# Fitting an antibody to a winged helix domain

How does a protein grip a surface that is partly oily, partly charged and partly bare backbone? This site, on a winged helix domain-containing protein from Alphaproteobacteria, combines leucines and a tyrosine on strands, short loops, and a helix end bearing histidines and a glutamate. A binder has to cover the nonpolar parts without stranding the polar ones.

Target sequence: MARLSRKFIVDYPSGQLELTLTGQPCRTLIALIEYPKGITSGDVSVWGWGYRLSAYVHQLRHEHGLDIAMLKEPHIVPGGKGWHGRYKLITTVKLLGVEGFENDCS

Starting antibody Fv: VH: QVQLQQSGAELVKPGASVKLSCKASGYTFTSYQINWVRQRPEQGLEWIGWITPKNGNTQYNEKFKGKATLTTDTSSSTAYMQLSRLTSEDSAVYFCARNSDTPGMKYWGQGTLVTVSA VL: DIVMTQSPATLSVTPGDRVSLSCRASQSVGRYLHWYQQKSHESPRLLIKYASTLVSGIPSRFSGSGSGSDFTLSINSVEPEDVGVYYCQNVYGVPLTFGAGTKLELK

Computed backbone of the complex, before any changes:
């Protein structure tokens, strides 16, 4: 059974390396590249991906050494006020061989 | 299965050169860097440099510039390190190692012993 | 160059002990630090990447902690097969320097 993969060029502090990802981590990284101001769990839910954005950000940080900031944003909810996290890619990453969005990481 | 098979032990005279090989299999050779590491007797690990097979670009530890020359042959999926103007201080085990999709060295060859003896 | 300083140089232990190995970088490397194990007559083995991420296939008794310039490799309960030399490595900047190693041996 073939799995689709995507390749990226990552600017680590020590130098550029090629990164290959599949599945939800791949989708997450592509979204972080496309939306340089950041993404939230709300965005991912609207896109129909599921709701584990923080888990895939954790994987990108800890398995692949990507620097991804989390910014707290206030918002108003029924019953009061709260906040949500916006994840922004800090590491420079380029998707190879494709311009724009693709969802073949799934 | 990723494998790095290194060439056999070398016994050489001072002043000579030697070319060590590291044959890769089990992955796309041009997608990853090959690092080289020296380990002298009773001593720790020293990073020599890396080579990027896709474009031939190299990065050397300044300590080894002029001593080590890194090349690849992509058609045979083989990385090479030439060590020149050998002295007894160059007697060591030399490892090749591939990064994963991250910096560092996930997959290692078995090492090649180089002995420089008058 | 970033100098990696490991201590102690040798650590003698009894199976079952909890041990900690120290690594200090001469400047901050963030989380860009790896740990390796080298057993006698073997190639090094990557244990921990990015200071704290356990590599697949490495026993869970190994763990890493720290960031910036001070790092620790811990073995929760030492096994006899853990004998060897442990190296930290800077992966933040070229050259990718190693520490001098900590030799773990049985009493």
């Amino acid at each position: 059974m073939a799995r689709l993969s995507r390749k990226f060029i990552v600017d680590y502090p020590s130098g550029q390396l090629e990164l290959t990802l599949t599945g939800q981590p791949c989708r997450t990284l592509i979204a972080l590249i496309e939306y340089p101001k950041g993404i939230t769990s709300g965005d991912v839910s609207v896109w129909g991906w599921g709701y584990r954005l923080s888990a895939y950000v954790h994987q990108l940080r800890h398995e692949h050494g990507l620097d991804i900031a989390m910014l707290k944003e206030p918002h108003i909810v029924p019953g009061g006020k709260g906040w949500h996290g916006r994840y922004k890619l800090i590491t420079t990453v380029k998707l190879l061989g494709v311009e724009g969005f693709e969802n073949d990481c799934s | 299965q990723v494998q790095l098979q290194q060439s056999g032990a070398e016994l050489v005279k001072p002043g000579a050169s030697v070319k060590l090989s590291c044959k890769a299999s089990g992955y796309t050779f041009t997608s990853y860097q090959i690092n080289w590491v020296r380990q002298r007797p009773e001593q720790g690990l020293e990073w020599i440099g890396w080579i990027t097979p896709k474009n031939g670009n190299t990065q050397y530890n300044e300590k080894f510039k002029g001593k080590a020359t890194l090349t690849t042959d992509t058609s045979s999926s083989t990385a090479y390190m030439q060590l020149s103007r050998l002295t007894s201080e160059d007697s060591a085990v030399y490892f090749c190692a591939r990064n994963s999709d991250t910096p560092g060295m996930k997959y290692w060859g078995q090492g090649t012993l180089v002995t420089v003896s008058a | 160059d970033i100098v990696m300083t490991q201590s102690p140089a040798t650590l003698s232990v009894t199976p079952g002990d909890r041990v900690s190995l120290s690594c200090r970088a001469s400047q901050s490397v963030g989380r860009y630090l790896h740990w390796y194990q080298q057993k006698s007559h073997e190639s090094p083995r990557l244990l921990i990447k990015y200071a704290s991420t356990l590599v697949s296939g490495i026993p869970s008794r190994f763990s890493g902690s720290g960031s910036g310039s001070d790092f620790t490799l811990s073995i929760n309960s030492v096994e006899p097969e853990d004998v060897g030399v442990y190296y930290c490595q800077n992966v933040y900047g070229v050259p990718l320097t190693f520490g001098a190693g900590t030799k773990l041996e049985l009493k």

Nothing here is measured in a lab: structures and binding effects alike are computational predictions. Numbering runs sequentially along each chain rather than following an antibody scheme. Each variant is built on the best design so far, the incumbent, and compared with it.

## Heavy-chain D101Y

Heavy-chain D101, in CDR-H3, rests against target L19. Against the incumbent, here the starting design, the D101Y variant loses heavily on predicted affinity. The complex cannot be modelled with confidence, so there are no contacts to read. The ring may simply be too bulky.

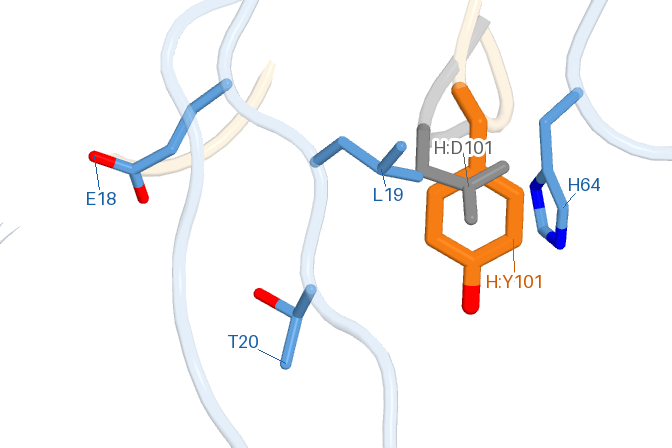
Heavy-chain D101Y near target E18, L19, T20 and H64, with the old side chain gray, the new one orange and target residues blue. Only one of the repeated predictions is pictured each time, with dashes for its possible hydrogen bonds; the description keeps to bonds found in a majority of the models.

## Light-chain L96W

Light-chain L96, in CDR-L3, only grazes target S14. In the L96W variant, predicted recognition improves, and the change is kept. Tryptophan both lies against S14 and hydrogen-bonds to it, while light-chain V94 also gains contact there. The indole probably helps by offering longer reach and an NH donor, which leucine lacks.

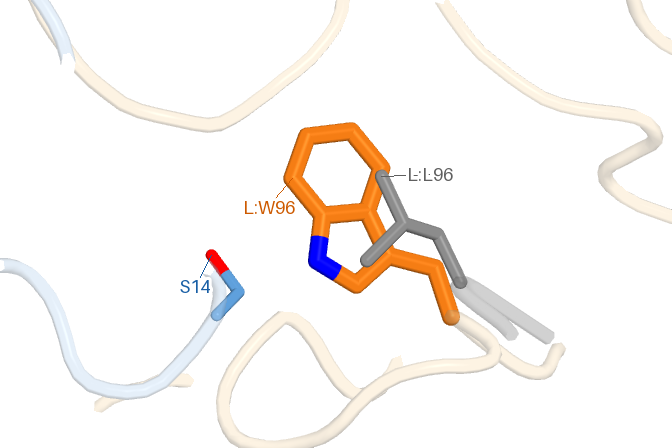
Light-chain L96W beside target S14.

## Heavy-chain D101N

In the new incumbent, heavy-chain D101 touches target L19 and hydrogen-bonds to target H64. With D101N, the predicted verdict is improvement, and asparagine goes forward. It contacts L19 and H64 and bonds to the target's T20 backbone, while heavy-chain T102 gains a bond to the H64 backbone. A similarly sized amide seems to allow a better hydrogen-bond arrangement in this setting.

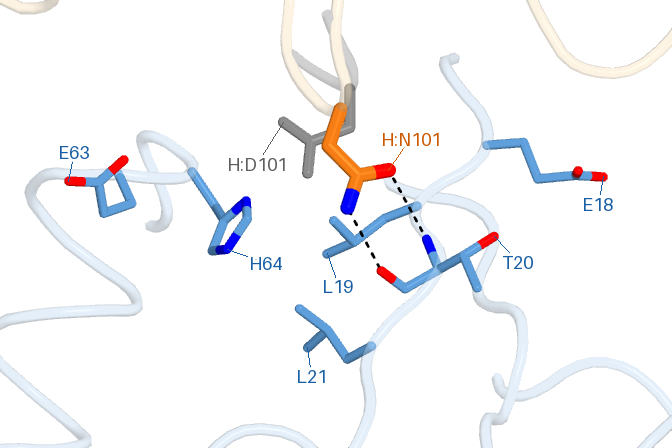
Heavy-chain D101N among target E18, L19, T20, L21, E63 and H64.

## Heavy-chain N55D and light-chain Y50F

Heavy-chain N55 has no steady target contact, while light-chain Y50 lies across target E63, H64 and G65. The computed verdict on N55D with Y50F is a gain, and both stay. D55 still makes no lasting contact, and F50 covers H64 and G65. Light-chain T53 adds a bond to target H62, though the newly gained backbone bonds to T20 and H64 disappear. The tyrosine hydroxyl looks dispensable, but neither change can be credited alone.

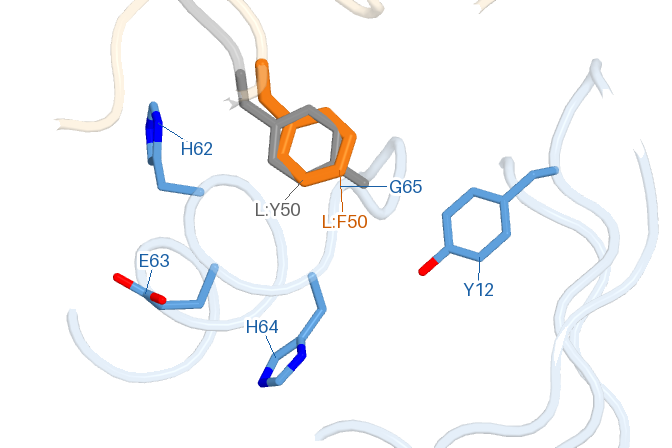
Light-chain Y50F near target Y12, H62, E63, H64 and G65.

## Light-chain V91T

Light-chain V91 brushes target S14. For predicted binding, V91T is a large step backward. T91 bonds to S14 through its backbone and some heavy-chain contacts appear, while light-chain T53 loses a bond to target H62. These shifts do not explain so large a loss.

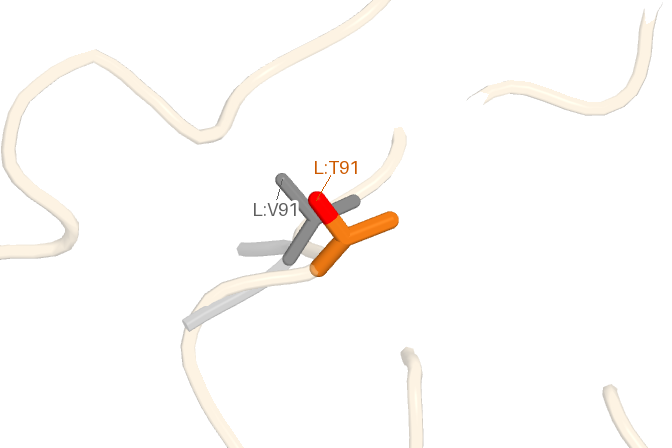
Light-chain V91T, with no target residue close enough to draw.

## Light-chain S52V and T53I

Light-chain S52 skims target H62, whereas T53 touches it and hydrogen-bonds to both its side chain and backbone. As a result of S52V and T53I, predicted affinity falls sharply. Isoleucine keeps the contact but has no hydroxyl for those bonds. Light-chain K49 and W96 also lose bonds, to the target's E63 backbone and S14. Lost polar pairing is a plausible cause, although V52 may contribute.

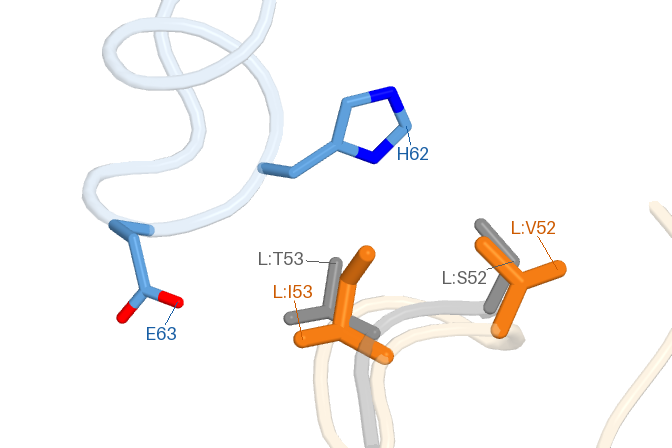
Light-chain T53I and S52V beside target H62 and E63.

## Light-chain Y92W

Light-chain Y92 sits against target P13 and forms a backbone-to-backbone hydrogen bond with target S14. The Y92W variant roughly ties the incumbent on predicted affinity, so tyrosine stays. Both interactions survive, suggesting that either aromatic face suits the proline ring.

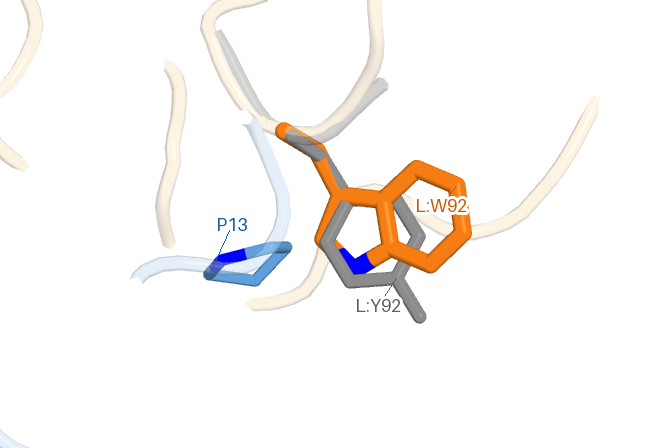
Light-chain Y92W beside target P13.

## Heavy-chain W50N

Heavy-chain W50, in CDR-H2, leans on target S14. In the W50N variant, predicted recognition is about equal to the incumbent's, and the change is not adopted. N50 has no steady contact, but heavy-chain Q59 bonds to the S14 backbone and heavy-chain Q33 meets target L17, perhaps compensating.

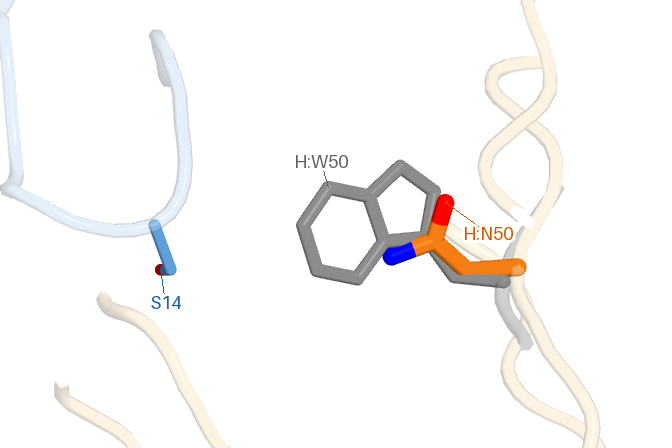
Heavy-chain W50N beside target S14.

## Light-chain Y92D

Y92D replaces the light-chain ring that covers target P13 with a small acid. The predicted verdict is impairment. D92 keeps the P13 contact and the backbone bond to target S14, but light-chain W96 loses its S14 bond. A carboxylate is probably a poorer partner for proline than an aromatic ring.

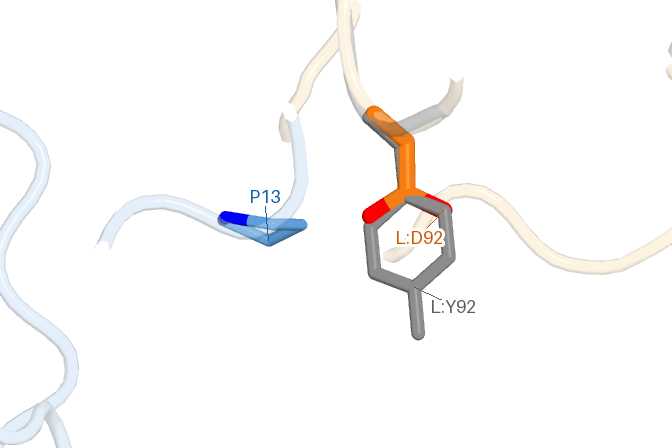
Light-chain Y92D beside target P13.

## Heavy-chain N99Q and light-chain Y32T

Heavy-chain N99 lightly touches target L17. Light-chain Y32 contacts target Y12 and P13 and bonds to the target's G65 backbone. N99Q with Y32T comes out as a large predicted loss, with no reliable model of the complex. Threonine is probably too short to bridge those segments, but the two changes cannot be separated.

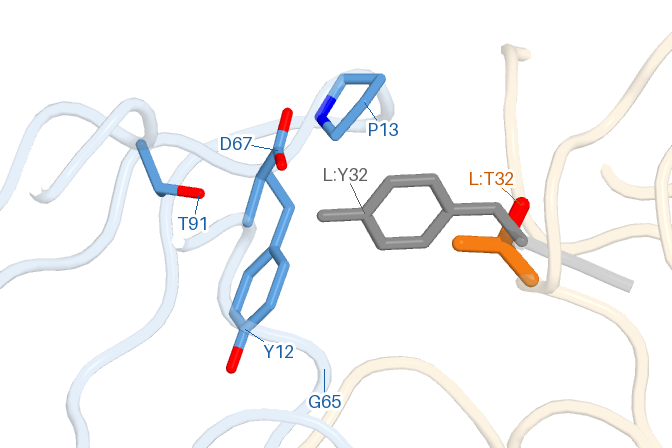
Light-chain Y32T with target Y12, P13, G65, D67 and T91.

## Heavy-chain P103Y and light-chain T53R

Heavy-chain P103 nestles against target Y12 and L17, and light-chain T53 hydrogen-bonds to target H62. In predicted binding, P103Y with T53R is a major step backward. Y103 keeps proline's contacts and adds bonds to target S14 and the G15 backbone. R53 forms a salt bridge with target E63 but gives up the H62 bonds. That loss, or crowding by larger side chains, may outweigh the additions.

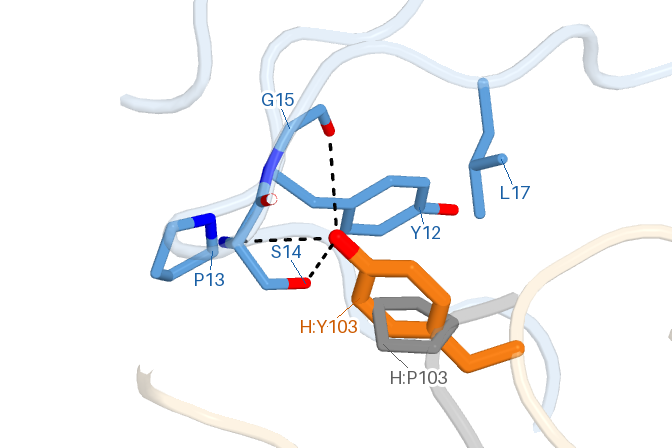
Heavy-chain P103Y among target Y12, P13, S14, G15 and L17.

## Light-chain R31S

Light-chain R31 makes only glancing contact with target H62 in the incumbent. After R31S, predicted affinity holds about level, and arginine remains. Serine has no steady contact, so this position apparently contributes little.

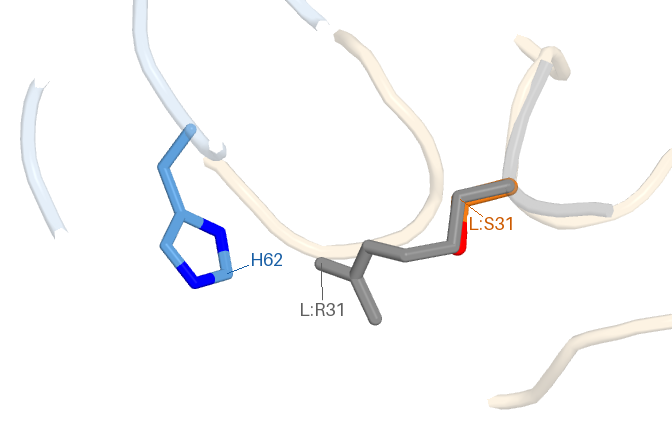
Light-chain R31S near target H62.

## Light-chain Y32G

Y32G removes the light-chain side chain that links target Y12, P13 and G65. Against the incumbent, this variant loses badly on predicted affinity. Glycine makes no lasting contact, and light-chain W96 loses its bond to target S14. With only one change made, the result points to the tyrosine as an anchor.

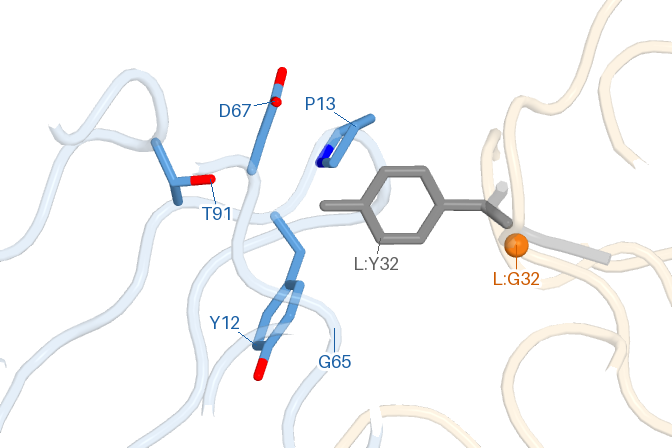
Light-chain Y32G with target Y12, P13, G65, D67 and T91.

## Heavy-chain Q33N, N101D and P103I

In the incumbent's heavy chain, Q33 grazes target L17, N101 brushes target Y12, L17 and E18, and P103 contacts Y12 and L17. With Q33N, N101D and P103I together, predicted recognition improves, and all three are carried forward.

N33 and heavy-chain N99 now settle against L17, while I103 covers Y12 and L17. The restored D101 touches target H64 and bonds to it through its own backbone, despite lying near the like charge of target E63. Heavy-chain T102 gains a bond to Y12. A closer fit around Y12 and L17 may explain the gain, but no single change is isolated.

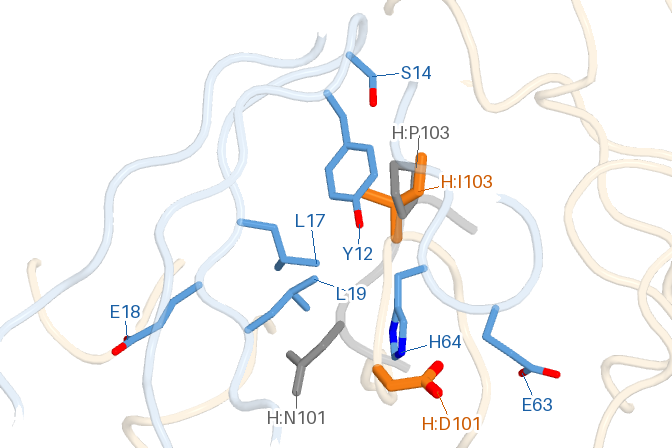
Heavy-chain P103I and N101D among target Y12, S14, L17, E18, L19, E63 and H64.

## Heavy-chain T102S and light-chain V91T

Heavy-chain T102 touches target H64 and bonds to its backbone and to target Y12. Light-chain V91 now bonds through its backbone to target S14. If T102S and V91T are introduced, the predicted verdict is severe impairment. S102 keeps the H64 contact but loses both bonds, while T91 retains the S14 bond. Threonine's methyl may help aim the hydroxyl at 102, but V91T was already costly alone and could account for the loss.

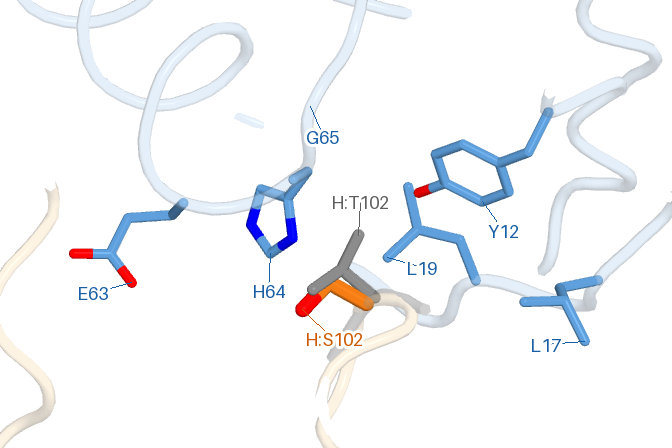
Heavy-chain T102S among target Y12, L17, L19, E63, H64 and G65.

## Light-chain Y32L

Light-chain Y32 still meets target P13 and bonds to the G65 backbone. The computed verdict on Y32L is a large loss, and the model yields no trustworthy placement. Hydrophobic bulk alone seems insufficient here, as leucine lacks both the flat ring and the hydroxyl.

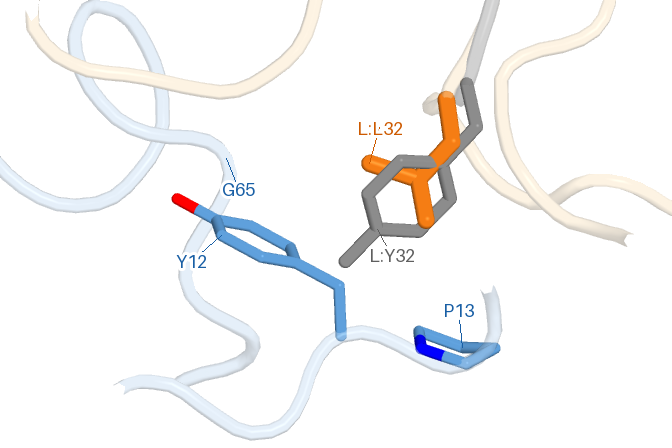
Light-chain Y32L near target Y12, P13 and G65.

## Heavy-chain N33Y and light-chain Y92I

Heavy-chain N33 contacts target L17, and light-chain Y92 engages target P13 and S14. For predicted binding, N33Y with Y92I is a long step backward. Both replacements keep those contacts, but heavy-chain W50 leaves S14 and heavy-chain N99 leaves L17. Crowding at 33, the missing ring at 92, or both could be responsible.

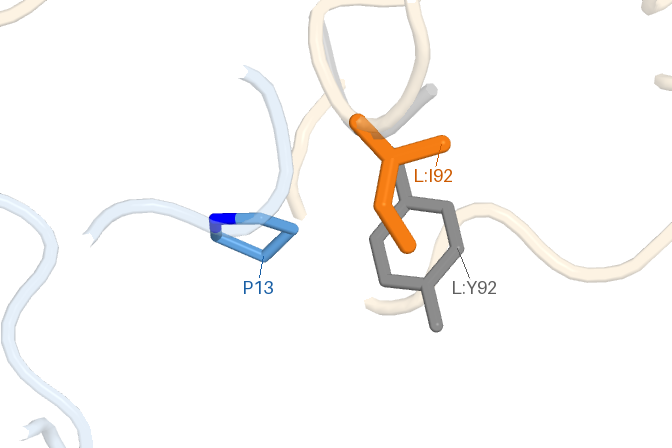
Light-chain Y92I beside target P13.

## Heavy-chain D101G, light-chain S52T and Y92R

Heavy-chain D101 engages target H64, light-chain S52 skims target H62, and light-chain Y92 meets target P13 and S14. As a result of D101G, S52T and Y92R, predicted affinity drops steeply. G101 loses H64, while T52 and R92 keep their predecessors' contacts. Heavy-chain W50 and N99 lose their hold on the target too. Glycine may loosen CDR-H3, and arginine may suit proline poorly, but the blame cannot be divided.

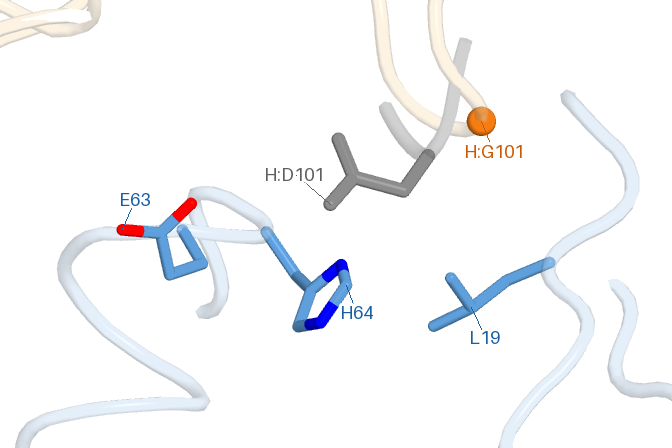
Heavy-chain D101G near target L19, E63 and H64.

## The final design

The best design carries heavy-chain Q33N, N55D and P103I with light-chain Y50F and L96W. Heavy-chain position 101 ends where it began, as aspartate. Predicted binding is far better than at the start, and the interface is modelled with confidence.

Final sequence: VH: QVQLQQSGAELVKPGASVKLSCKASGYTFTSYNINWVRQRPEQGLEWIGWITPKDGNTQYNEKFKGKATLTTDTSSSTAYMQLSRLTSEDSAVYFCARNSDTIGMKYWGQGTLVTVSA VL: DIVMTQSPATLSVTPGDRVSLSCRASQSVGRYLHWYQQKSHESPRLLIKFASTLVSGIPSRFSGSGSGSDFTLSINSVEPEDVGVYYCQNVYGVPWTFGAGTKLELK

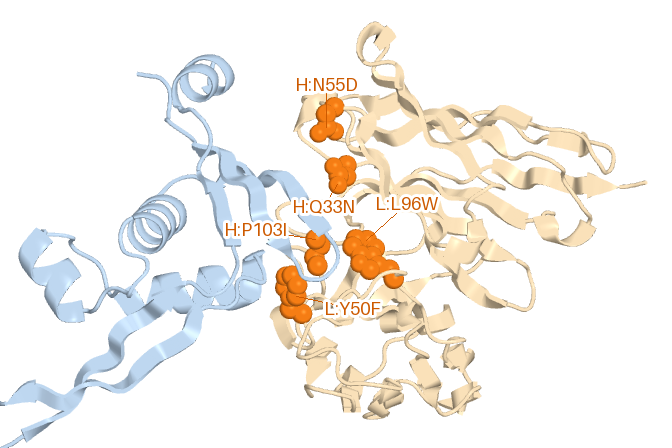
The final complex, with the target pale blue, the binder pale orange and side chains that differ from the start as orange spheres.

## What this target wants

Around target P13 and S14, the predictions favor aromatic side chains on the light chain: tyrosine at 32, which also reaches the G65 backbone, tyrosine or tryptophan at 92, and tryptophan at 96. Valine is preferred to threonine at light-chain 91, for reasons the contacts leave unclear.

At target Y12 and L17, the favored heavy-chain combination is compact N33 and N99, hydrophobic I103, and T102, whose hydrogen bonds link Y12 to target H64. Heavy-chain 101 suits a small polar residue, aspartate or asparagine depending on its neighbors.

Along target H62 to G65, the best model uses light-chain T53 for hydrogen bonding, F50 for nonpolar cover and K49 for a salt bridge to E63. Heavy-chain K54 pairs with target E18, though neither lysine is tested by substitution. Light-chain R31 and heavy-chain W50 appear replaceable in the settings tried.

The predictions argue against shrinking light-chain Y32, putting an acid at light-chain 92, or placing tyrosine at heavy-chain 101. Giving up light-chain T53 also looks risky, although it is only changed alongside other residues. An added hydrogen bond or salt bridge is no guarantee of better predicted binding.